# Editing a minibinder against ribosomal protein bS6

The target was the bacterial small ribosomal subunit protein bS6.

Target sequence: MPLYETMLIARQDLSPAQVDELAAGYAKIITDGDGTVLKTDNWGLKTLGYRIQKNKKGHYVLFNFDTQSPALLEMERLMRLSEDVLRYISVKVDAFAVEEEEPETTDEKKEAA

Starting binder: MSLIEKMLDFLKIIFGGVEDEELNEYIRQLEELAEEGSEESEKEAVKIYRKALRAMKRIIKSQ

Co-folded model of the target and the binder:
């Protein structure tokens, strides 16, 4: 199953709750297409290096998806049409970083050993 | 617009107001790979882009 890392930049005047709703809407497109959303990471509102559609700042959201390309392409189509999304990019990846996310669990410590 | 060019666009949007040597080096490497345009260049570009994102996340979260 292909893995994708998607980044989007949302317009600055959205509230944190509205950004969460936006992200959930895109995640639903993936799950409706039988994909899995492995991570949604909201980086917060940050200054942009240049203005996009009168925005000096933007909300950055990173997603990790396990999905087939038709669902990803549909999500990107909707992002392209959305007035709330300033930029997006999806990159096919081989794996996601796991060590950073699992500092406490020991499930892979081999119960039998 | 090619995948590498989109990667560059994202990185430059985020770092246009921030000077970081590590990130500037990743941008330079991506620019070289965009000029090559091969399938091998795209695979290498993905690796560099992901390193840049980790550096960016570190910088952004420290602010």
């Amino acid at each position: 199953m292909p893995l994708y890392e998607t980044m989007l930049i949302a317009r600055q005047d959205l509230s944190p709750a509205q950004v969460d709703e936006l992200a959930a809407g895109y995640a639903k497109i993936i799950t409706d297409g039988d994909g899995t959303v492995l991570k949604t990471d909201n980086w917060g509102l940050k200054t942009l290096g240049y203005r996009i559609q009168k925005n000096k700042k933007g909300h950055y959201v990173l997603f990790n998806f396990d999905t087939q390309s038709p669902a990803l392409l549909e999500m990107e189509r909707l992002m392209r049409l959305s007035e709330d999304v300033l930029r997006y990019i999806s990159v096919k990846v081989d794996a996601f970083a796991v060590e950073e996310e699992e500092p406490e669990t020991t499930d892979e410590k081999k119960e039998a050993a | 617009m090619s995948l590498i060019e989109k990667m560059l666009d994202f990185l430059k949007i985020i770092f246009g107001g921030v000077e970081d040597e590590e990130l500037n080096e990743y941008i330079r490497q991506l620019e070289e790979l965009a000029e090559e345009g091969s399938e091998e260049s795209e695979k290498e570009a993905v690796k560099i882009y992901r390193k840049a994102l980790r550096a960016m996340k570190r910088i952004i979260k420290s602010q």

All structures and effects on binding described here were predicted by computation, not measured.

## Candidate 1: F10W/R54Y/K61L

In the starting binder, F10 on helix 1 lay against target M7, L8, I9, R87, Y88 and I89. On helix 3, R54 had no lasting partner and K61 grazed target D41. The edits were predicted to be harmless but no help, leaving the starting binder as the current lead. W10 kept the same neighbours and Y54 hydrogen-bonded to target E5, but binder L3 and K6 left target I89, so gains and losses may have cancelled.

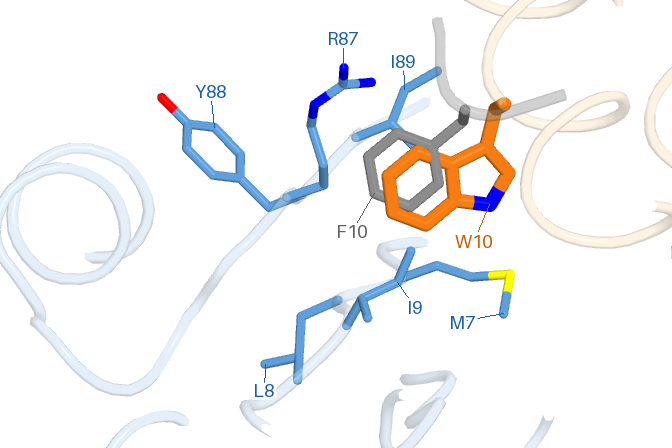
F10W beside target M7, L8, I9, R87, Y88 and I89, with the old side chain gray, the new one orange and target residues blue. Throughout, dashed lines are the polar contacts of just the one model drawn; the discussion ignores those that don't recur across predictions.

## Candidate 2: L3V/I14F/R54K/K57I

On helix 1, L3 touched target I89 and I14 touched target Y60. R54 was free, while K57 on helix 3 formed a salt bridge with target D41, near the like-charged K39. Predicted affinity was essentially unchanged, and the edits were dropped. I57 met target W43 and V98, K54 reached target A97, and the F14 backbone hydrogen-bonded to target Y60, perhaps offsetting the lost bridge.

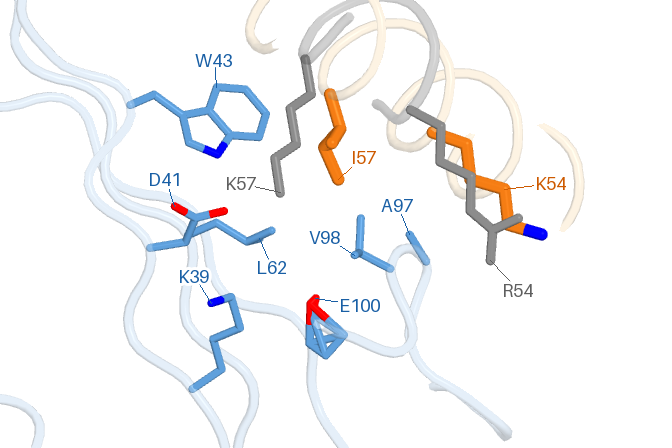
K57I and R54K with target K39, D41, W43, A97 and V98.

## Candidate 3: K6R/F10M/I14M/V46I

On helix 1, K6 rested on target I89, F10 on the patch around target I9, and I14 on target Y60; V46 on helix 3 met target V91. The candidate was superior by the score and became the current lead. M10 kept most of the ring's contacts, M14 additionally reached target M7 and W43, and R6 and I46 retained their partners. Flexible methionines may have fitted the sheet better, though no edit was tested alone.

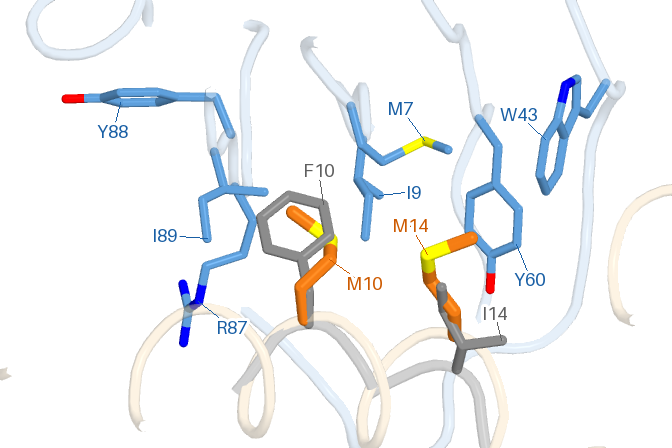
F10M and I14M with target M7, I9, W43, Y60 and I89.

## Candidate 4: L3M/I13N/K57M

I13 on helix 1 nestled among target I9, L48, Y50, I52 and R87, its backbone hydrogen-bonded to that of G49. L3 touched target I89, and K57 paired with target D41. The edits were predicted to impair binding and were discarded. N13 kept the backbone bond and hydrogen-bonded to target Y50, but lost L48, I52 and R87. Poorer nonpolar packing, or the salt bridge missing at M57, could explain the decline.

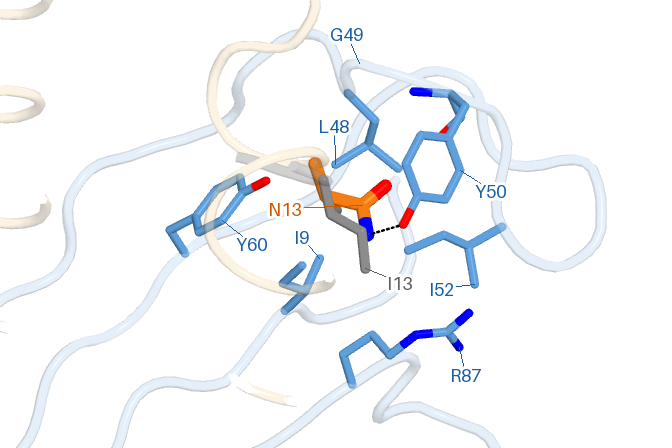
I13N among target I9, L48, G49, Y50, I52 and R87.

## Candidate 5: M10R/G16A

M10 occupied the patch around target M7, I9 and I89, while G16, in the loop after helix 1, skimmed target G49. Predicted affinity was far lower, and the current lead stood. No reliable placement emerged, so new contacts could not be read. A positive charge on a largely nonpolar patch beside target R87 was a plausible cause, although losing glycine's flexibility may also have mattered.

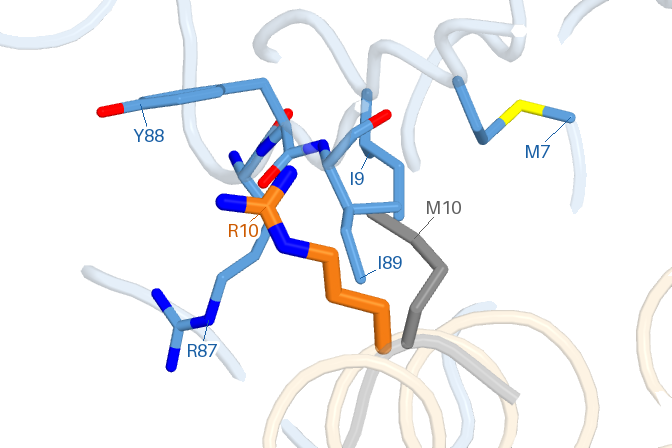
M10R, laid onto the earlier design's pose, with target M7, I9, R87, Y88 and I89.

## Candidate 6: M10F/Y49M

M10 lay against target M7, I9, R87, Y88 and I89, and Y49 on helix 3 against target V91. This pair was inferior by the score and was not kept. F10 regained target L8 and M49 added target I89, so the wider contacts did not explain the result. It was consistent with a preference for methionine at position 10, but Y49M could equally have been responsible.

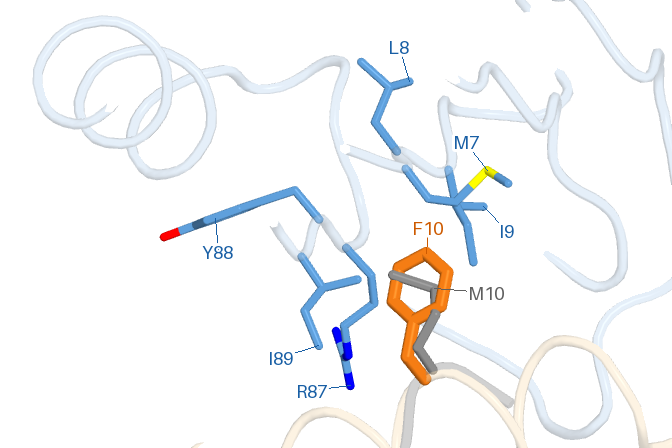
M10F against target M7, L8, I9, R87, Y88 and I89.

## Candidate 7: G17K/M56F

Loop residue G17 brushed target G49, and M56 on helix 3 leaned on target W43. The edits were predicted to stabilize the complex and entered the current lead. K17 found no regular partner, while F56 stayed on target W43. An aromatic ring may have suited the tryptophan better, though an effect of the loop edit could not be excluded.

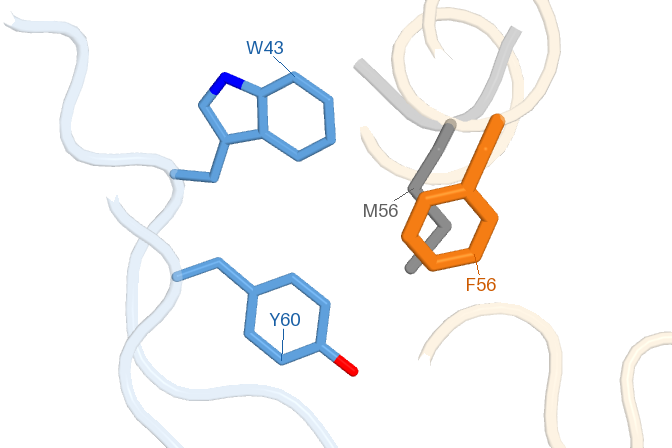
M56F with target W43 and Y60.

## Candidate 8: I13E/G16R/E22Q/F56T

I13 filled the site lined by target L48, Y50 and I52, G16 skimmed target G49, and F56 covered target W43. E22 on helix 2 had no stable contact. The set was predicted to be very harmful and was rejected. E13 gained a salt bridge to target R87 but lost packing against L48 and Y50. R16 settled on target G49, T56 scarcely reached target W43, and binder D9 lost its hydrogen bond to target Y50. The new charge pair apparently could not repay these losses.

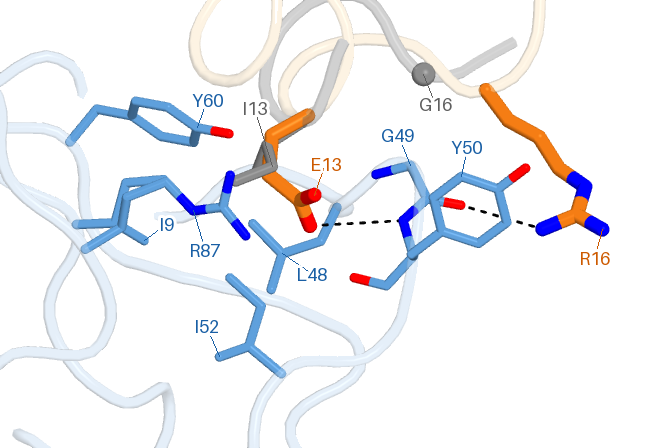
I13E and G16R with target L48, G49, Y50, I52 and R87.

## Candidate 9: K12L

K12 on helix 1 made only glancing contact with target G49. Its replacement was predicted to improve binding and was carried forward. L12 merely brushed target G49 and Y50, while M10 lost target R87 and M14 lost target W43. The contacts did not account for the gain; leucine may have steadied the helix or removed an unfavorable charge.

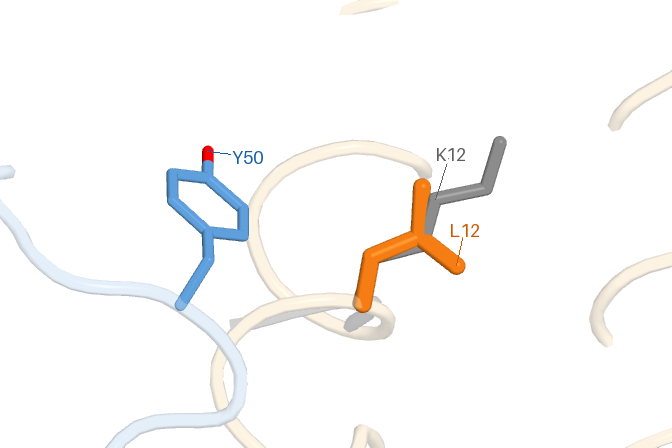
K12L near target Y50.

## Candidate 10: D9E/R50A

D9 on helix 1 hydrogen-bonded to target Y50 and paired with target R87. R50 on helix 3 formed a salt bridge with target E5, touched V93 and bonded to the A95 backbone. Predicted affinity was lower, and neither edit was retained. E9 kept its salt bridge without the hydrogen bond, and A50 touched only target A97. Either loss of polar contacts could have been costly.

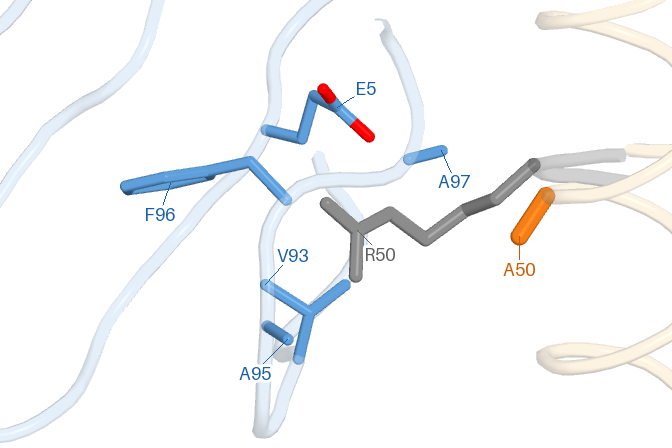
R50A with target E5, V93, A95, F96 and A97.

## Candidate 11: E25S/L30T/L53Y

E25 and L30 on helix 2 had no persistent target contact, whereas L53 on helix 3 touched target M7 and W43. The combination was predicted to be helpful and became the current lead. Y53 kept both partners, added target L62 and hydrogen-bonded to target E5, although binder M14 left target M7. Tyrosine, offering a ring for packing and a hydroxyl for the acid, was the likeliest contributor, but was not tested separately.

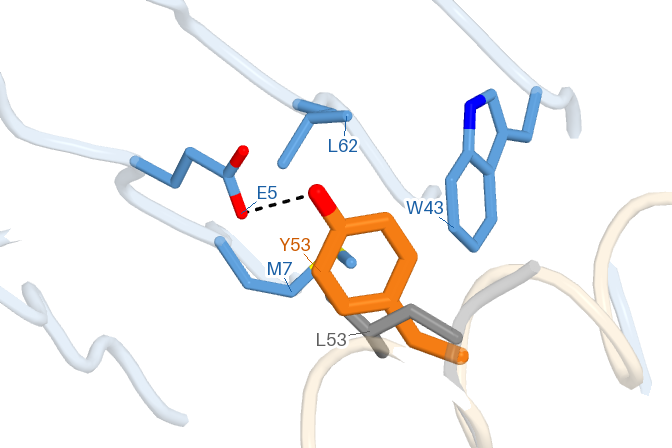
L53Y among target E5, M7, W43 and L62.

## Candidate 12: M10K/I13L/G16V/K61N

M10 sat on target M7, I9 and I89, and I13 against the target loop around Y50. G16 and K61 grazed target G49 and E101, respectively. The candidate was far inferior by the score and was set aside. Its bound position could not be modelled with confidence. As in candidate 5, a positive charge at position 10 accompanied the loss of G16, leaving both under suspicion.

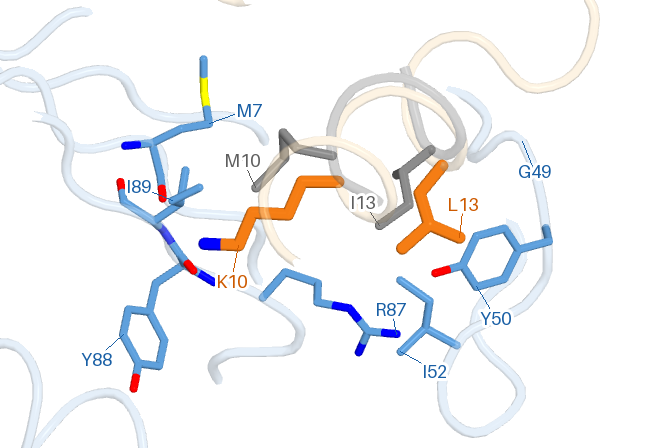
I13L and M10K, laid onto the earlier design's pose, with target M7, Y50, I52, R87 and I89.

## Candidate 13: L12K/R50E/R54E/F56N

L12 brushed target G49 and Y50, R50 paired with target E5, R54 grazed target E5 and A97, and F56 lay on target W43 and Y60. The edits were predicted to destabilize the complex greatly and were abandoned. E50 lost the salt bridge, N56 hardly met target W43, and binder Y53 lost its hydrogen bond. New acids near target E5 probably brought repulsion, compounding the loss of aromatic packing and of the favorable L12.

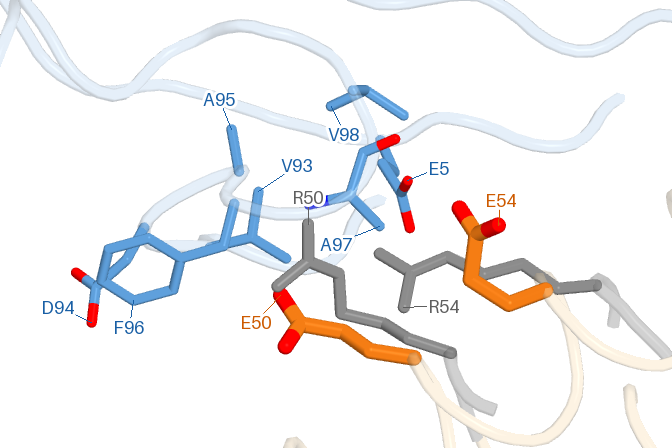
R50E and R54E with target E5, V93, A95 and A97.

## Candidate 14: R50N/K57R

R50 engaged target E5, V93 and A95, and K57 engaged target D41 and W43. Predicted affinity was much lower, so the current lead stayed. R57 reproduced the lysine's contacts, but N50 scarcely reached the target; binder Y53 also lost target M7, and F56 lost target Y60. This suggested that the shorter, neutral side chain at position 50 was the main liability.

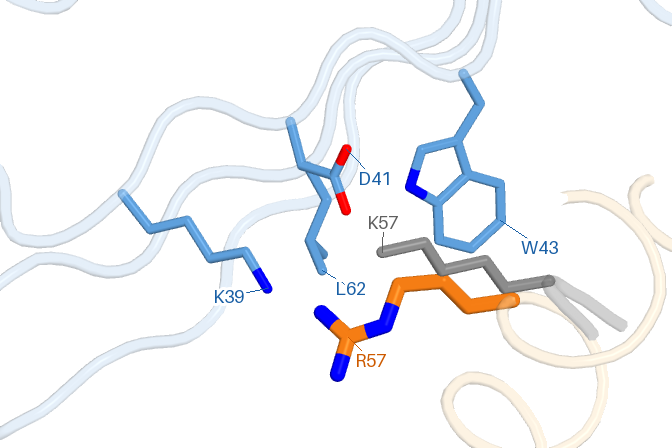
K57R with target K39, D41, W43 and L62.

## Candidate 15: M10L/L12M/I46T/F56V

M10 touched target M7, I9 and I89, L12 skimmed target G49 and Y50, I46 met target V91, and F56 covered target W43 and Y60. The edits were predicted to impair binding severely and were not adopted. M12 and T46 kept the same neighbours, but L10 retained only target I9, and V56 barely reached target W43. Nonpolar character seemed insufficient without the necessary reach and shape.

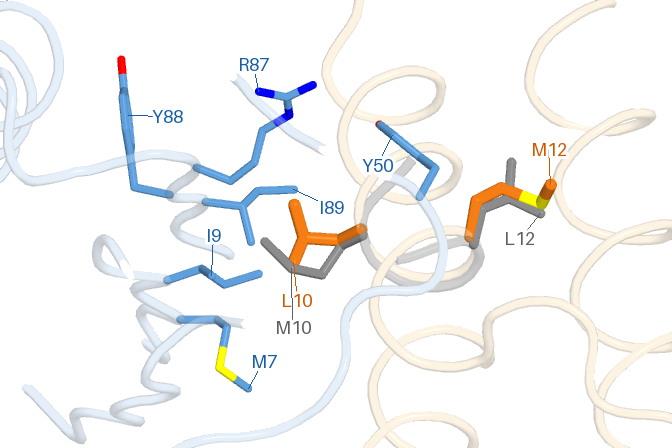
M10L and L12M with target M7, I9, Y50 and I89.

## Candidate 16: E32R/I59Y

Neither E32 on helix 2 nor I59 on helix 3 had a lasting target contact. Predicted affinity was higher, and both edits were kept. The new side chains also stayed off the target. Elsewhere, M14 regained target M7, K17 settled on target G49, and R6 left target I89. Any benefit was presumably indirect, and the contacts offered no clear explanation.

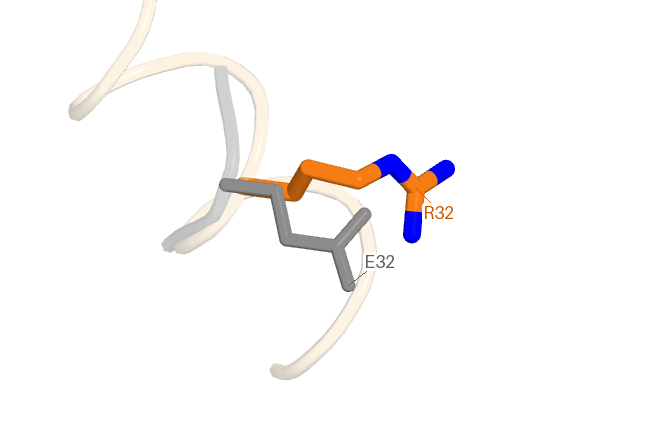
E32R, with no target residue close enough to be drawn.

## The final design and what bS6 wanted

Candidate 16 was the best overall, far superior to the starting binder by the score, with a confidently predicted interface. It carried K6R/F10M/K12L/I14M/G17K/E25S/L30T/E32R/V46I/L53Y/M56F/I59Y.

Final binder: MSLIERMLDMLLIMFGKVEDEELNSYIRQTERLAEEGSEESEKEAIKIYRKAYRAFKRYIKSQ

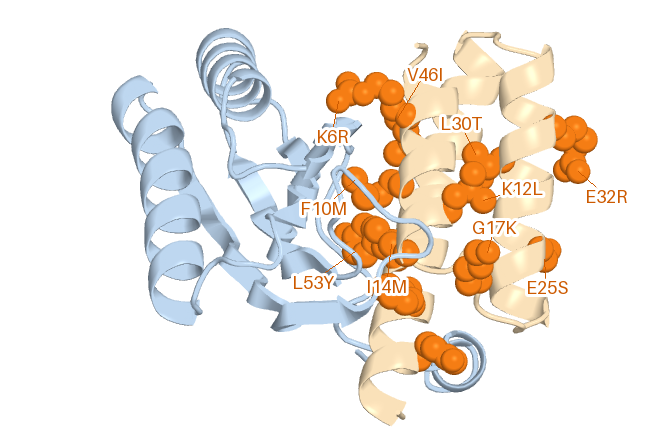
The final complex, with the target pale blue, the binder pale orange and side chains that differ from the start as orange spheres.

On binder helix 1, the predictions favored nonpolar side chains: methionine at 10 for target M7, I9 and I89, isoleucine at 13 for the loop around target Y50, and methionine at 14 beside target Y60. D9 supplied polar links to target Y50 and R87. Leucine was preferred to lysine at 12, the only edit tested alone.

On helix 3, the favored designs placed arginine at 50 and tyrosine at 53 against target E5, and phenylalanine at 56 on target W43. I46 and Y49 covered target V91, and K57 paired with target D41.

The predictions disfavored candidates with a positive charge at 10, a polar residue at 13, a replacement for G16 or R50, or a small side chain at 56, although these changes always came with others. Additional contacts alone did not ensure higher predicted affinity: the favored designs combined nonpolar coverage of the target's sheet with the salt bridges around it.